# Minibinder substitutions against a flavodoxin domain-containing protein

The target is a flavodoxin domain-containing protein from the Terrabacteria group.

Target sequence: MLKVVYGSMYGHTKRYAEDFAQHFNTEAVSYKECGRLNADDYLVYFGALFAGGVHGLESIKGTPKHVTLVTVGLSDPTNPENVANIRKSIELSESKRDFDIADVFHLRGGIDYKNLQLKHKLMMKMLYTKAKRTPEAEQSDETKTMLKTYGGVVDFVDPQTLAPIVDHVKRTYRS

Starting binder sequence: SMFMKLARVIRQNENPEPNIQAVKRVLAELSPDDAEERKILEELLRVLKEEKKEQERRRDRGEPQ

The predicted pose of the binder on its target:
Amino acid sequence: MLKVVYGSMYGHTKRYAEDFAQHFNTEAVSYKECGRLNADDYLVYFGALFAGGVHGLESIKGTPKHVTLVTVGLSDPTNPENVANIRKSIELSESKRDFDIADVFHLRGGIDYKNLQLKHKLMMKMLYTKAKRTPEAEQSDETKTMLKTYGGVVDFVDPQTLAPIVDHVKRTYRS
Amino acid sequence: SMFMKLARVIRQNENPEPNIQAVKRVLAELSPDDAEERKILEELLRVLKEEKKEQERRRDRGEPQ
Repeated sequence: MLKVVYGSMYGHTKRYAEDFAQHFNTEAVSYKECGRLNADDYLVYFGALFAGGVHGLESIKGTPKHVTLVTVGLSDPTNPENVANIRKSIELSESKRDFDIADVFHLRGGIDYKNLQLKHKLMMKMLYTKAKRTPEAEQSDETKTMLKTYGGVVDFVDPQTLAPIVDHVKRTYRS
Repeated sequence: SMFMKLARVIRQNENPEPNIQAVKRVLAELSPDDAEERKILEELLRVLKEEKKEQERRRDRGEPQ
């Protein structure tokens, strides 16, 4: 069965996942509600890039036959440095998953600081406060983007960027 | 960095107890230059302790967490 699951921090990832699910006449569900996946499942996971990782991905249990991962981040995914950093993070967390990831796509989301849970707001404030004192030469592109956008609202969601992913899943998913 | 590692712990854990312990460890290792970070982490510690109390109240009522 096709399973569309998301881990969203600001709502941008949820919007992508819901839009994607409509192309397949199904619902997108939160990682907190999806339950254990079985060997007949094709998982499409939409995960917000947050705190150096893919939100909620490590909470997914089971061994679906195919996993397509869609990362949703603030940084520009047309920049190869950003993509390389994201992919390294995914590789470093491999031992924390029960399944392999067959495909990875990168989308751009946004930030809405005001919609974070209080503990996550304080965490971001801590990271921002430290980042301001870090020499620019030592800052990653992700850090520089956070410094530019902290406390604000940025929305780079573009539903058209889903088209290659929809096409890919139509080709690779056969029920 | 120590702060990024803490952020990863908080991102990964629904249970507040590991998060509380991680914040306490970072607080113990802060330098004088991290005075603003100390204030933020003390507030975070308070928020996490309240989350733990709320989780305990829910268990006492038989609610899932």

All structures and outcomes here are computed, and none comes from experiment.

## Trial 1. Position 8

Binder arginine 8, in helix 1, changes to phenylalanine. The arginine only grazes target Ala51 and Gly52. The variant ranks level with the starting design, which remains the incumbent. Phe8 brushes the same residues plus target Glu58 and Lys96, apparently finding little surface to pack against.

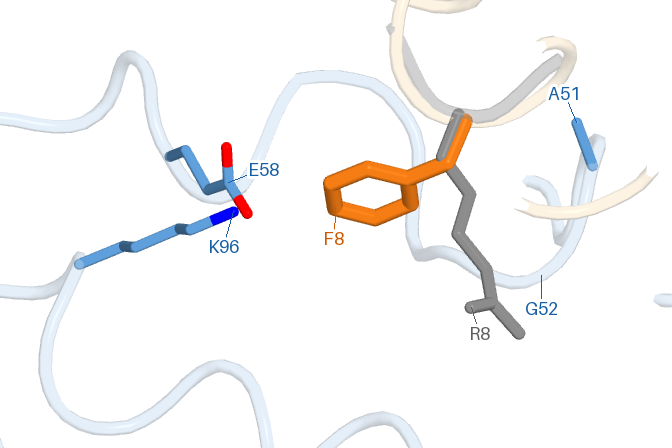
Arginine 8 to phenylalanine near target Ala51, Gly52, Glu58 and Lys96, with the old side chain gray, the new one orange and target residues blue. These views use one predicted model apiece and draw its polar contacts as dashes; some don't hold up in repeat predictions, and the text doesn't count them.

## Trial 2. Position 11

Arginine 11 in helix 1 becomes phenylalanine. The arginine lies against target Phe50, Ala51 and Gly53 and hydrogen-bonds to the Phe50 backbone. The substitution ranks better and is carried forward. Phe11 packs among target Met9, Phe50, His120, Met123 and Met124. This largely hydrophobic pocket probably suits a nonpolar ring better than a charged group, with flexible methionines fitting around it.

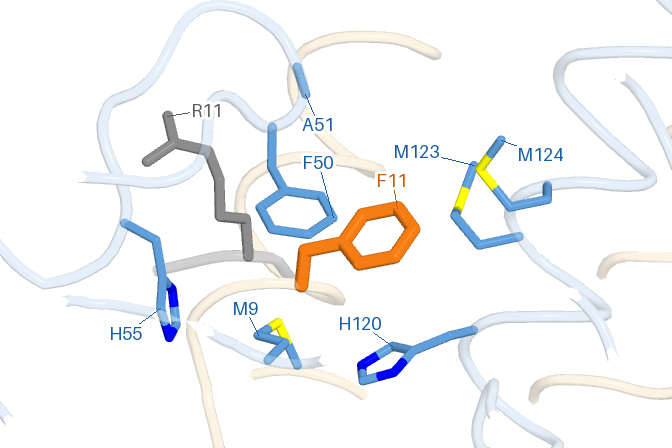
Arginine 11 to phenylalanine with target Met9, Phe50, His120, Met123 and Met124.

## Trial 3. Position 34

Aspartate 34, a loop residue forming salt bridges with target Lys130 and Arg133, is lengthened to glutamate. The calculation has no preference, so the incumbent stays. Glu34 retains the Lys130 bridge while binder Glu36 pairs with Arg133, suggesting that neighboring acids can share these partners.

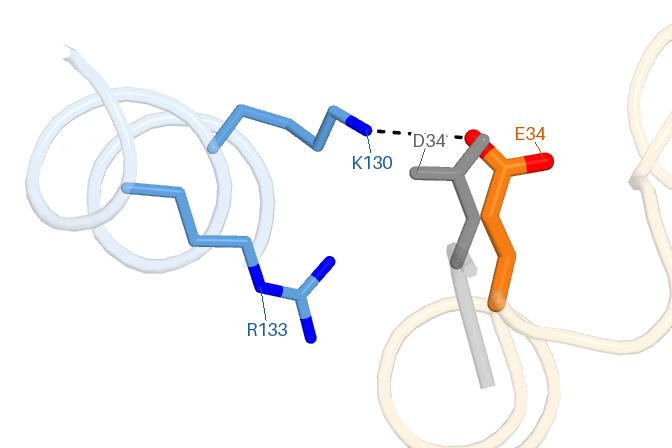
Aspartate 34 to glutamate beside target Lys130 and Arg133.

## Trial 4. Positions 12 and 26

This trial combines glutamine 12 to histidine in helix 1 with valine 26 to leucine in helix 2. Gln12 lightly touches target Gly53, Val54 and His55, while Val26 has no persistent target contact. The pair scores above the incumbent and replaces it.

His12 packs against target Phe50, Gly53 and His55, hydrogen-bonding to His55 and to the backbones of the other two. A polar ring plausibly suits this loop's exposed backbone. Leu26 also lacks steady target contact, but neither substitution is tested alone, so the gain belongs to the pair.

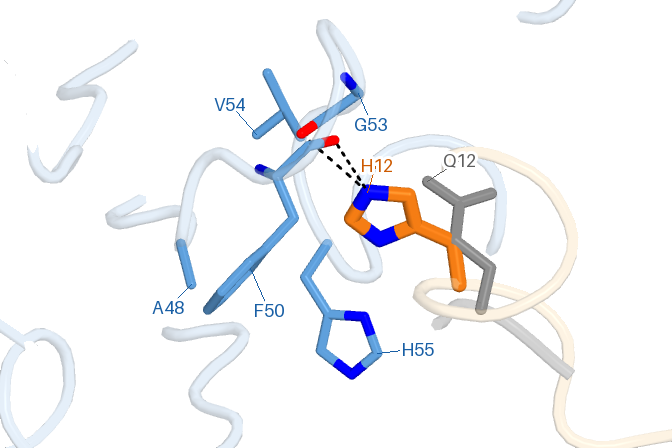
Glutamine 12 to histidine with target Phe50, Gly53, Val54 and His55.

## Trial 5. Position 21

Glutamine 21, in helix 2 and without stable target contact, changes to arginine. The ranking is essentially unchanged, and the incumbent is kept. Arg21 is equally uninvolved, which probably explains the indifference.

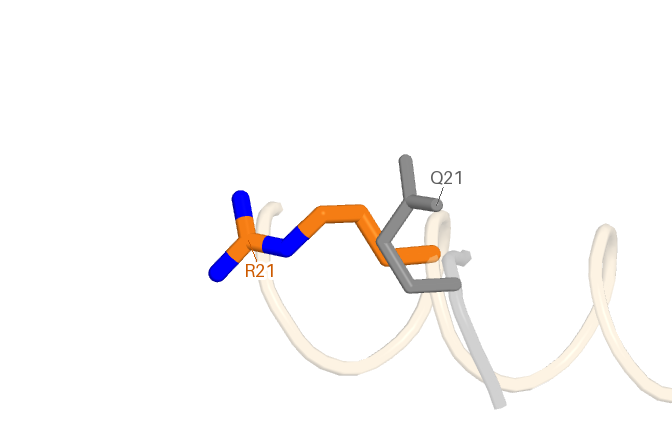
Glutamine 21 to arginine, with no target residue near enough to draw.

## Trial 6. Position 11

Phenylalanine 11, seated among target Met9, Phe50, His120, Met123 and Met124, becomes valine. The variant ranks far worse than the incumbent. Val11 gains a backbone hydrogen bond with His120 but no longer packs against it or Met124, and binder His12 loses its bond to target Gly53. Valine is hydrophobic but likely too small for the pocket.

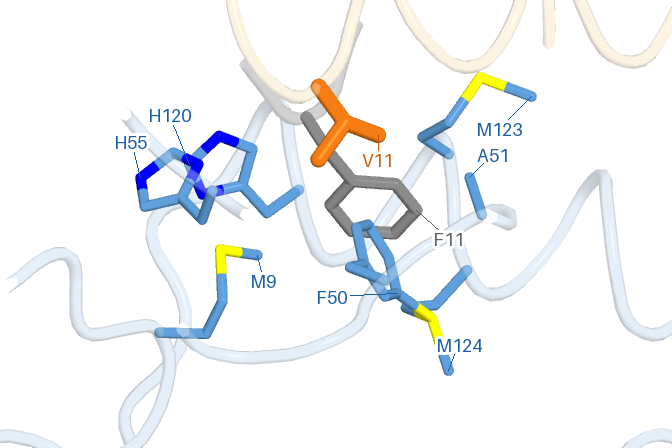
Phenylalanine 11 to valine with target Met9, Phe50, His120, Met123 and Met124.

## Trial 7. Position 44

In helix 3, leucine 44 changes to phenylalanine. The leucine rests on target Lys119 and Leu122. The calculation strongly disfavors the substitution. Phe44 keeps both contacts and adds target Met123, while binder Ile40 loses target Leu122. The ring may crowd the two helices, although the contacts do not explain so large a drop.

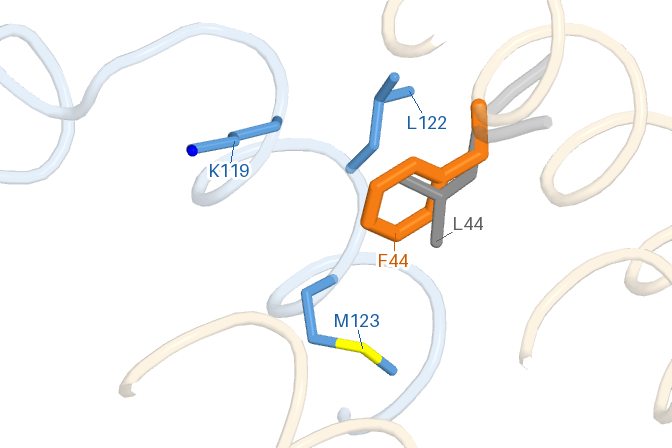
Leucine 44 to phenylalanine against target Lys119, Leu122 and Met123.

## Trial 8. Position 34

Aspartate 34 becomes glutamine, removing the charge that pairs with target Lys130 and Arg133. The variant scores about even with the incumbent, which stands. Gln34 holds no steady target contact. As with glutamate here, the result suggests these salt bridges add little, perhaps because water competes for the charges.

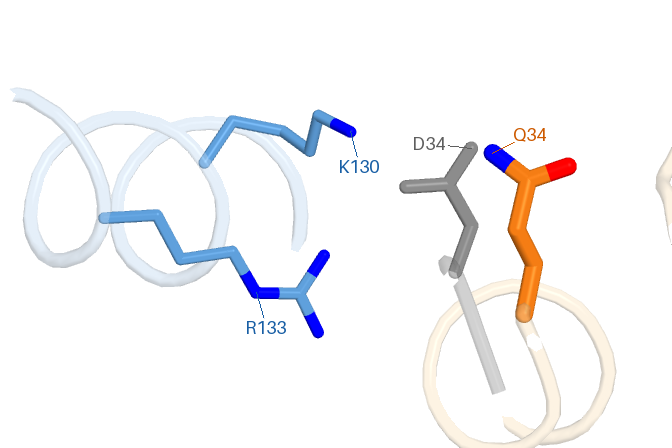
Aspartate 34 to glutamine near target Lys130 and Arg133.

## Trial 9. Position 37

Glutamate 37 in helix 3 changes to lysine. The glutamate packs against target Met126 and Thr129 and forms a salt bridge with Arg133. This charge reversal scores far below the incumbent. No reliable binding arrangement is predicted, so new contacts cannot be assigned. Repulsion from target Lys130 and Arg133 is a plausible cause.

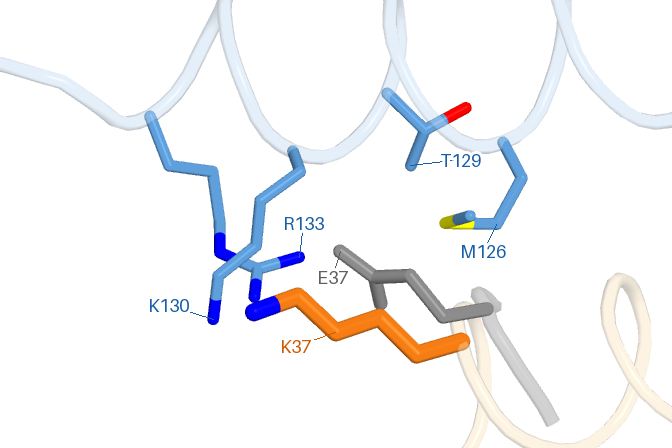
Glutamate 37 to lysine, overlaid on the earlier design's pose, with target Met126, Thr129, Lys130 and Arg133.

## Trial 10. Position 11

Phenylalanine 11, the occupant of the pocket around target Phe50 and Met123, becomes proline. The substitution is computed to be highly unfavorable. Pro11 makes no lasting target contact, and binder Ala7 loses target Leu127. Besides vacating the pocket, proline lacks the amide hydrogen used in helical bonding and may distort helix 1.

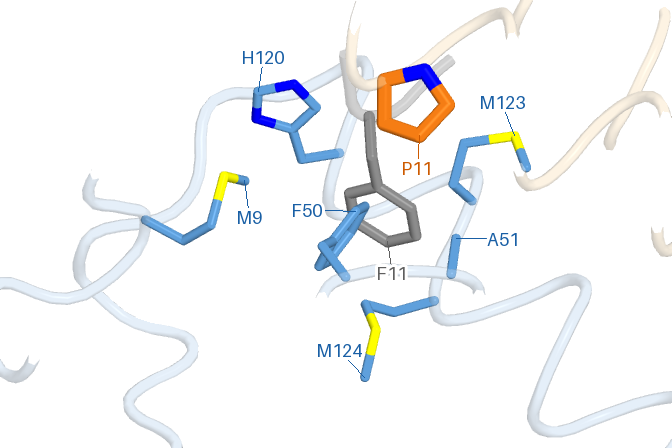
Phenylalanine 11 to proline with target Met9, Phe50, His120, Met123 and Met124.

## Trial 11. Positions 11 and 51

Phenylalanine 11 changes to tyrosine, and glutamate 51 in helix 3 to glutamine. Phe11 fills the methionine-lined pocket, while Glu51 packs and forms a salt bridge with target Lys119. Together they rank much worse than the incumbent.

Tyr11 preserves the pocket contacts and adds hydrogen bonds involving target His120 and Met124, whereas Gln51 disengages. Burying a hydroxyl, losing the salt bridge, or both could be responsible.

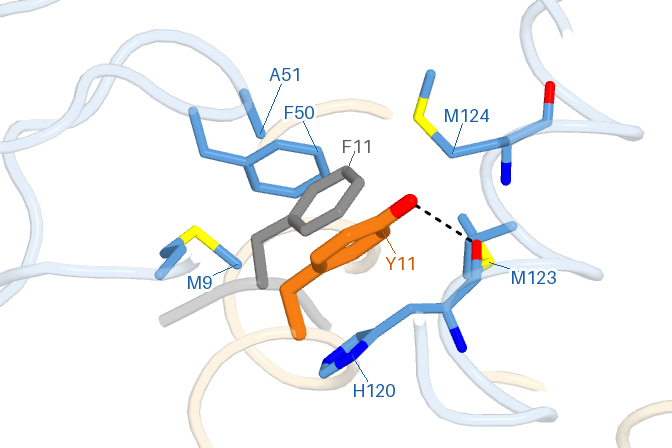
Phenylalanine 11 to tyrosine with target Met9, Phe50, His120, Met123 and Met124.

## Trial 12. Positions 14 and 47

Glutamate 14 becomes tyrosine, and valine 47 becomes tryptophan. Glu14, in a loop, forms a salt bridge with target Lys32, and Val47, in helix 3, contacts target Leu118 and Leu122. The pair is heavily disfavored by the calculation. The model cannot place this binder with confidence. The missing charge and the bulky indole are both possible causes.

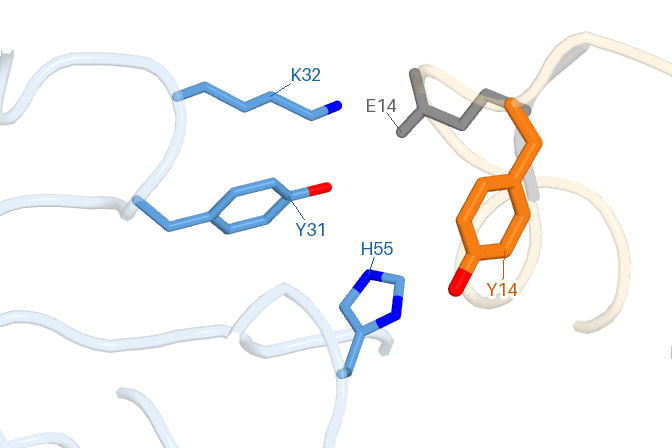
Glutamate 14 to tyrosine, overlaid on the earlier design's pose, near target Tyr31, Lys32 and His55.

## Trial 13. Positions 8 and 11

Arginine 8 to alanine accompanies phenylalanine 11 to leucine. In the incumbent, Arg8 lies against target Gly53 and Phe11 occupies its pocket. The variant falls far below the incumbent. Ala8 merely skims target Ala51, and Leu11 keeps target Phe50, His120 and Met123 but misses Met9 and Met124. An underfilled pocket would echo the valine result, though Ala8 may contribute.

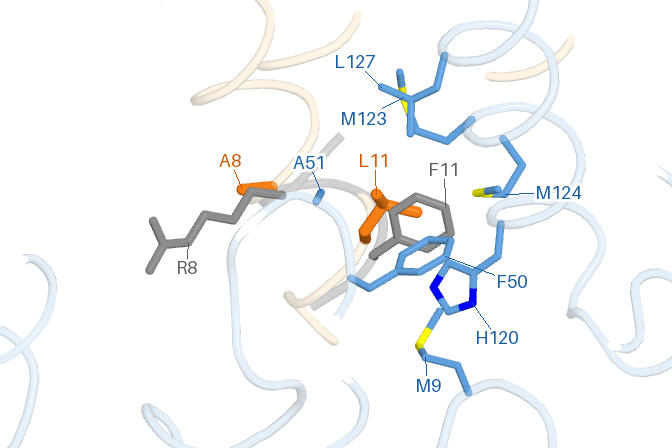
Phenylalanine 11 to leucine and arginine 8 to alanine with target Met9, Phe50, Ala51, His120, Met123 and Met124.

## Trial 14. Positions 8 and 43

Arginine 8 changes to glutamate, and glutamate 43 in helix 3 to arginine. The original residues touch target Gly53 and Leu122, respectively. The double reversal is computed to be very unfavorable. Arg43 still contacts Leu122, but Glu8 sits close to target Glu58, and binder His12 loses Gly53. Repulsion between the acids may unsettle this region, although the target's nearby lysines could also repel Arg43.

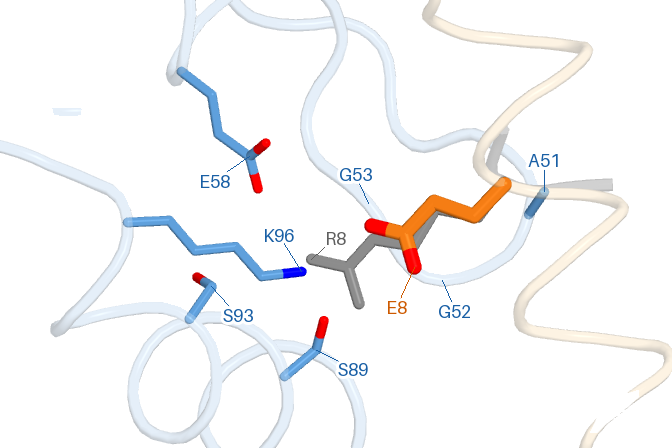
Arginine 8 to glutamate near target Gly53, Glu58 and Lys96.

## Trial 15. Positions 11 and 47

Phenylalanine 11 becomes lysine, and valine 47 becomes alanine. Phe11 sits in the hydrophobic pocket, and Val47 covers target Leu118 and Leu122. The result ranks far worse. No dependable complex emerges, possibly because a charge now faces the pocket while helix 3 loses nonpolar surface.

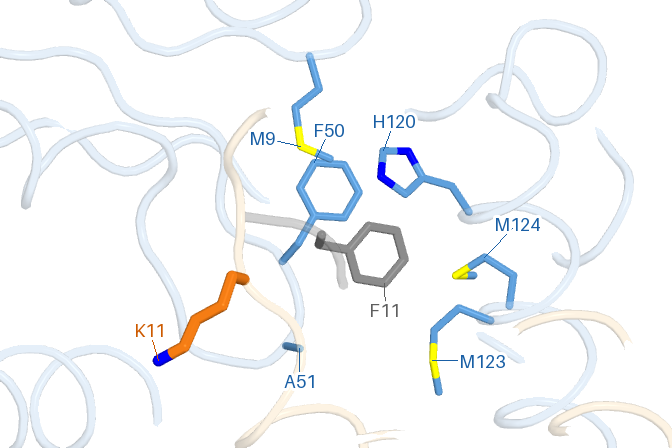
Phenylalanine 11 to lysine, overlaid on the earlier design's pose, with target Met9, Phe50, His120, Met123 and Met124.

## Trial 16. Positions 3 and 11

Phenylalanine 3 changes to arginine, and phenylalanine 11 to serine. Both are in helix 1, Phe3 against target Met126 and Lys130 and Phe11 in the pocket. The calculation disfavors the pair by a wide margin.

The binder shifts position. Arg3 packs against target Leu127, pairs with Glu142 and hydrogen-bonds to Thr143, while Ser11 bonds to target Glu58. These polar contacts apparently cannot replace the packing of the two rings.

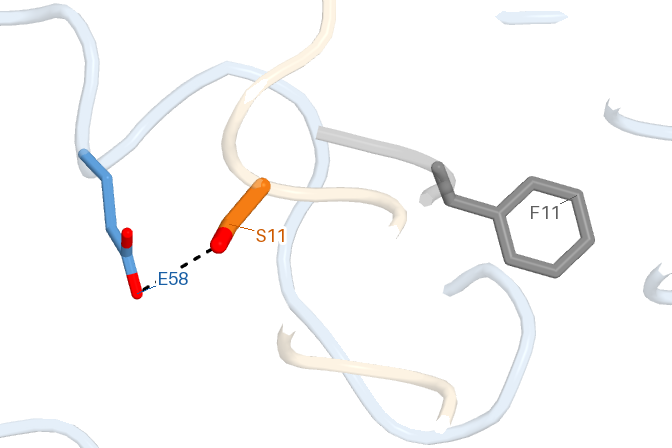
Phenylalanine 11 to serine near target Glu58, with the old binder overlaid on the new pose.

## Trial 17. Positions 8 and 11

Arginine 8, against target Gly53, becomes tyrosine, and pocket residue phenylalanine 11 becomes isoleucine. The combination scores far below the incumbent. Tyr8 keeps Gly53 and hydrogen-bonds to target Glu58. Ile11 reproduces valine's contacts, losing packing with target His120 and Met124. Incomplete filling is again a likely cause, though the two effects are not separated.

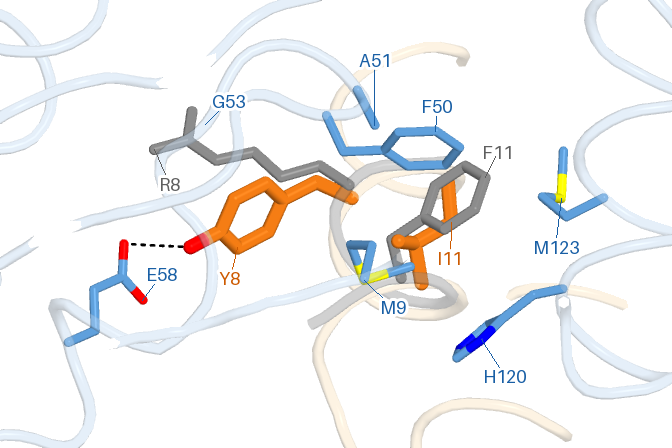
Phenylalanine 11 to isoleucine and arginine 8 to tyrosine with target Met9, Phe50, Gly53, Glu58, His120 and Met123.

## Final design

The best design is the trial 4 incumbent, carrying arginine 11 to phenylalanine, glutamine 12 to histidine and valine 26 to leucine. It ranks far better than the start, and its interface is predicted with confidence.

Final binder sequence: SMFMKLARVIFHNENPEPNIQAVKRLLAELSPDDAEERKILEELLRVLKEEKKEQERRRDRGEPQ

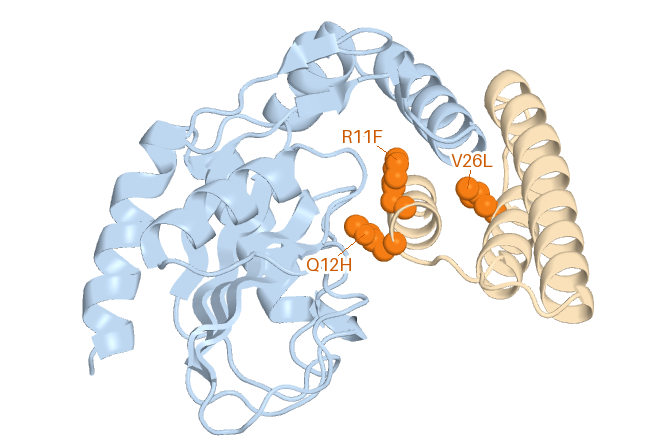
The final complex, with the target pale blue, the binder pale orange and side chains that differ from the start as orange spheres.

## What the predictions favor

The clearest preference is for phenylalanine at binder position 11, filling the pocket of target Met9, Phe50, His120, Met123 and Met124. Beside it, the predictions favor His12, with Leu26 as its unseparated partner, offering hydrogen bonds to the target loop from Phe50 to His55.

Binder Phe3, Leu6, Ala7, Ile10, Ile40, Leu41, Leu44 and Val47 supply nonpolar packing along the target helix from Leu118 to Lys130, with leucine preferred over phenylalanine at 44. Glutamate is favored over lysine at 37, facing target Arg133. Binder Glu14 and Glu51 also pair with target lysines, though their individual value is untested. Positions 21 and 34 tolerate the polar replacements tried, and position 8 accepts phenylalanine.

The calculations argue against small residues or proline at 11, aromatic bulk at 44 and positive charge at 37. Less certainly, because the evidence comes from paired substitutions, they discourage other replacements at 11, size changes at 47 and an acid at 8 near target Glu58.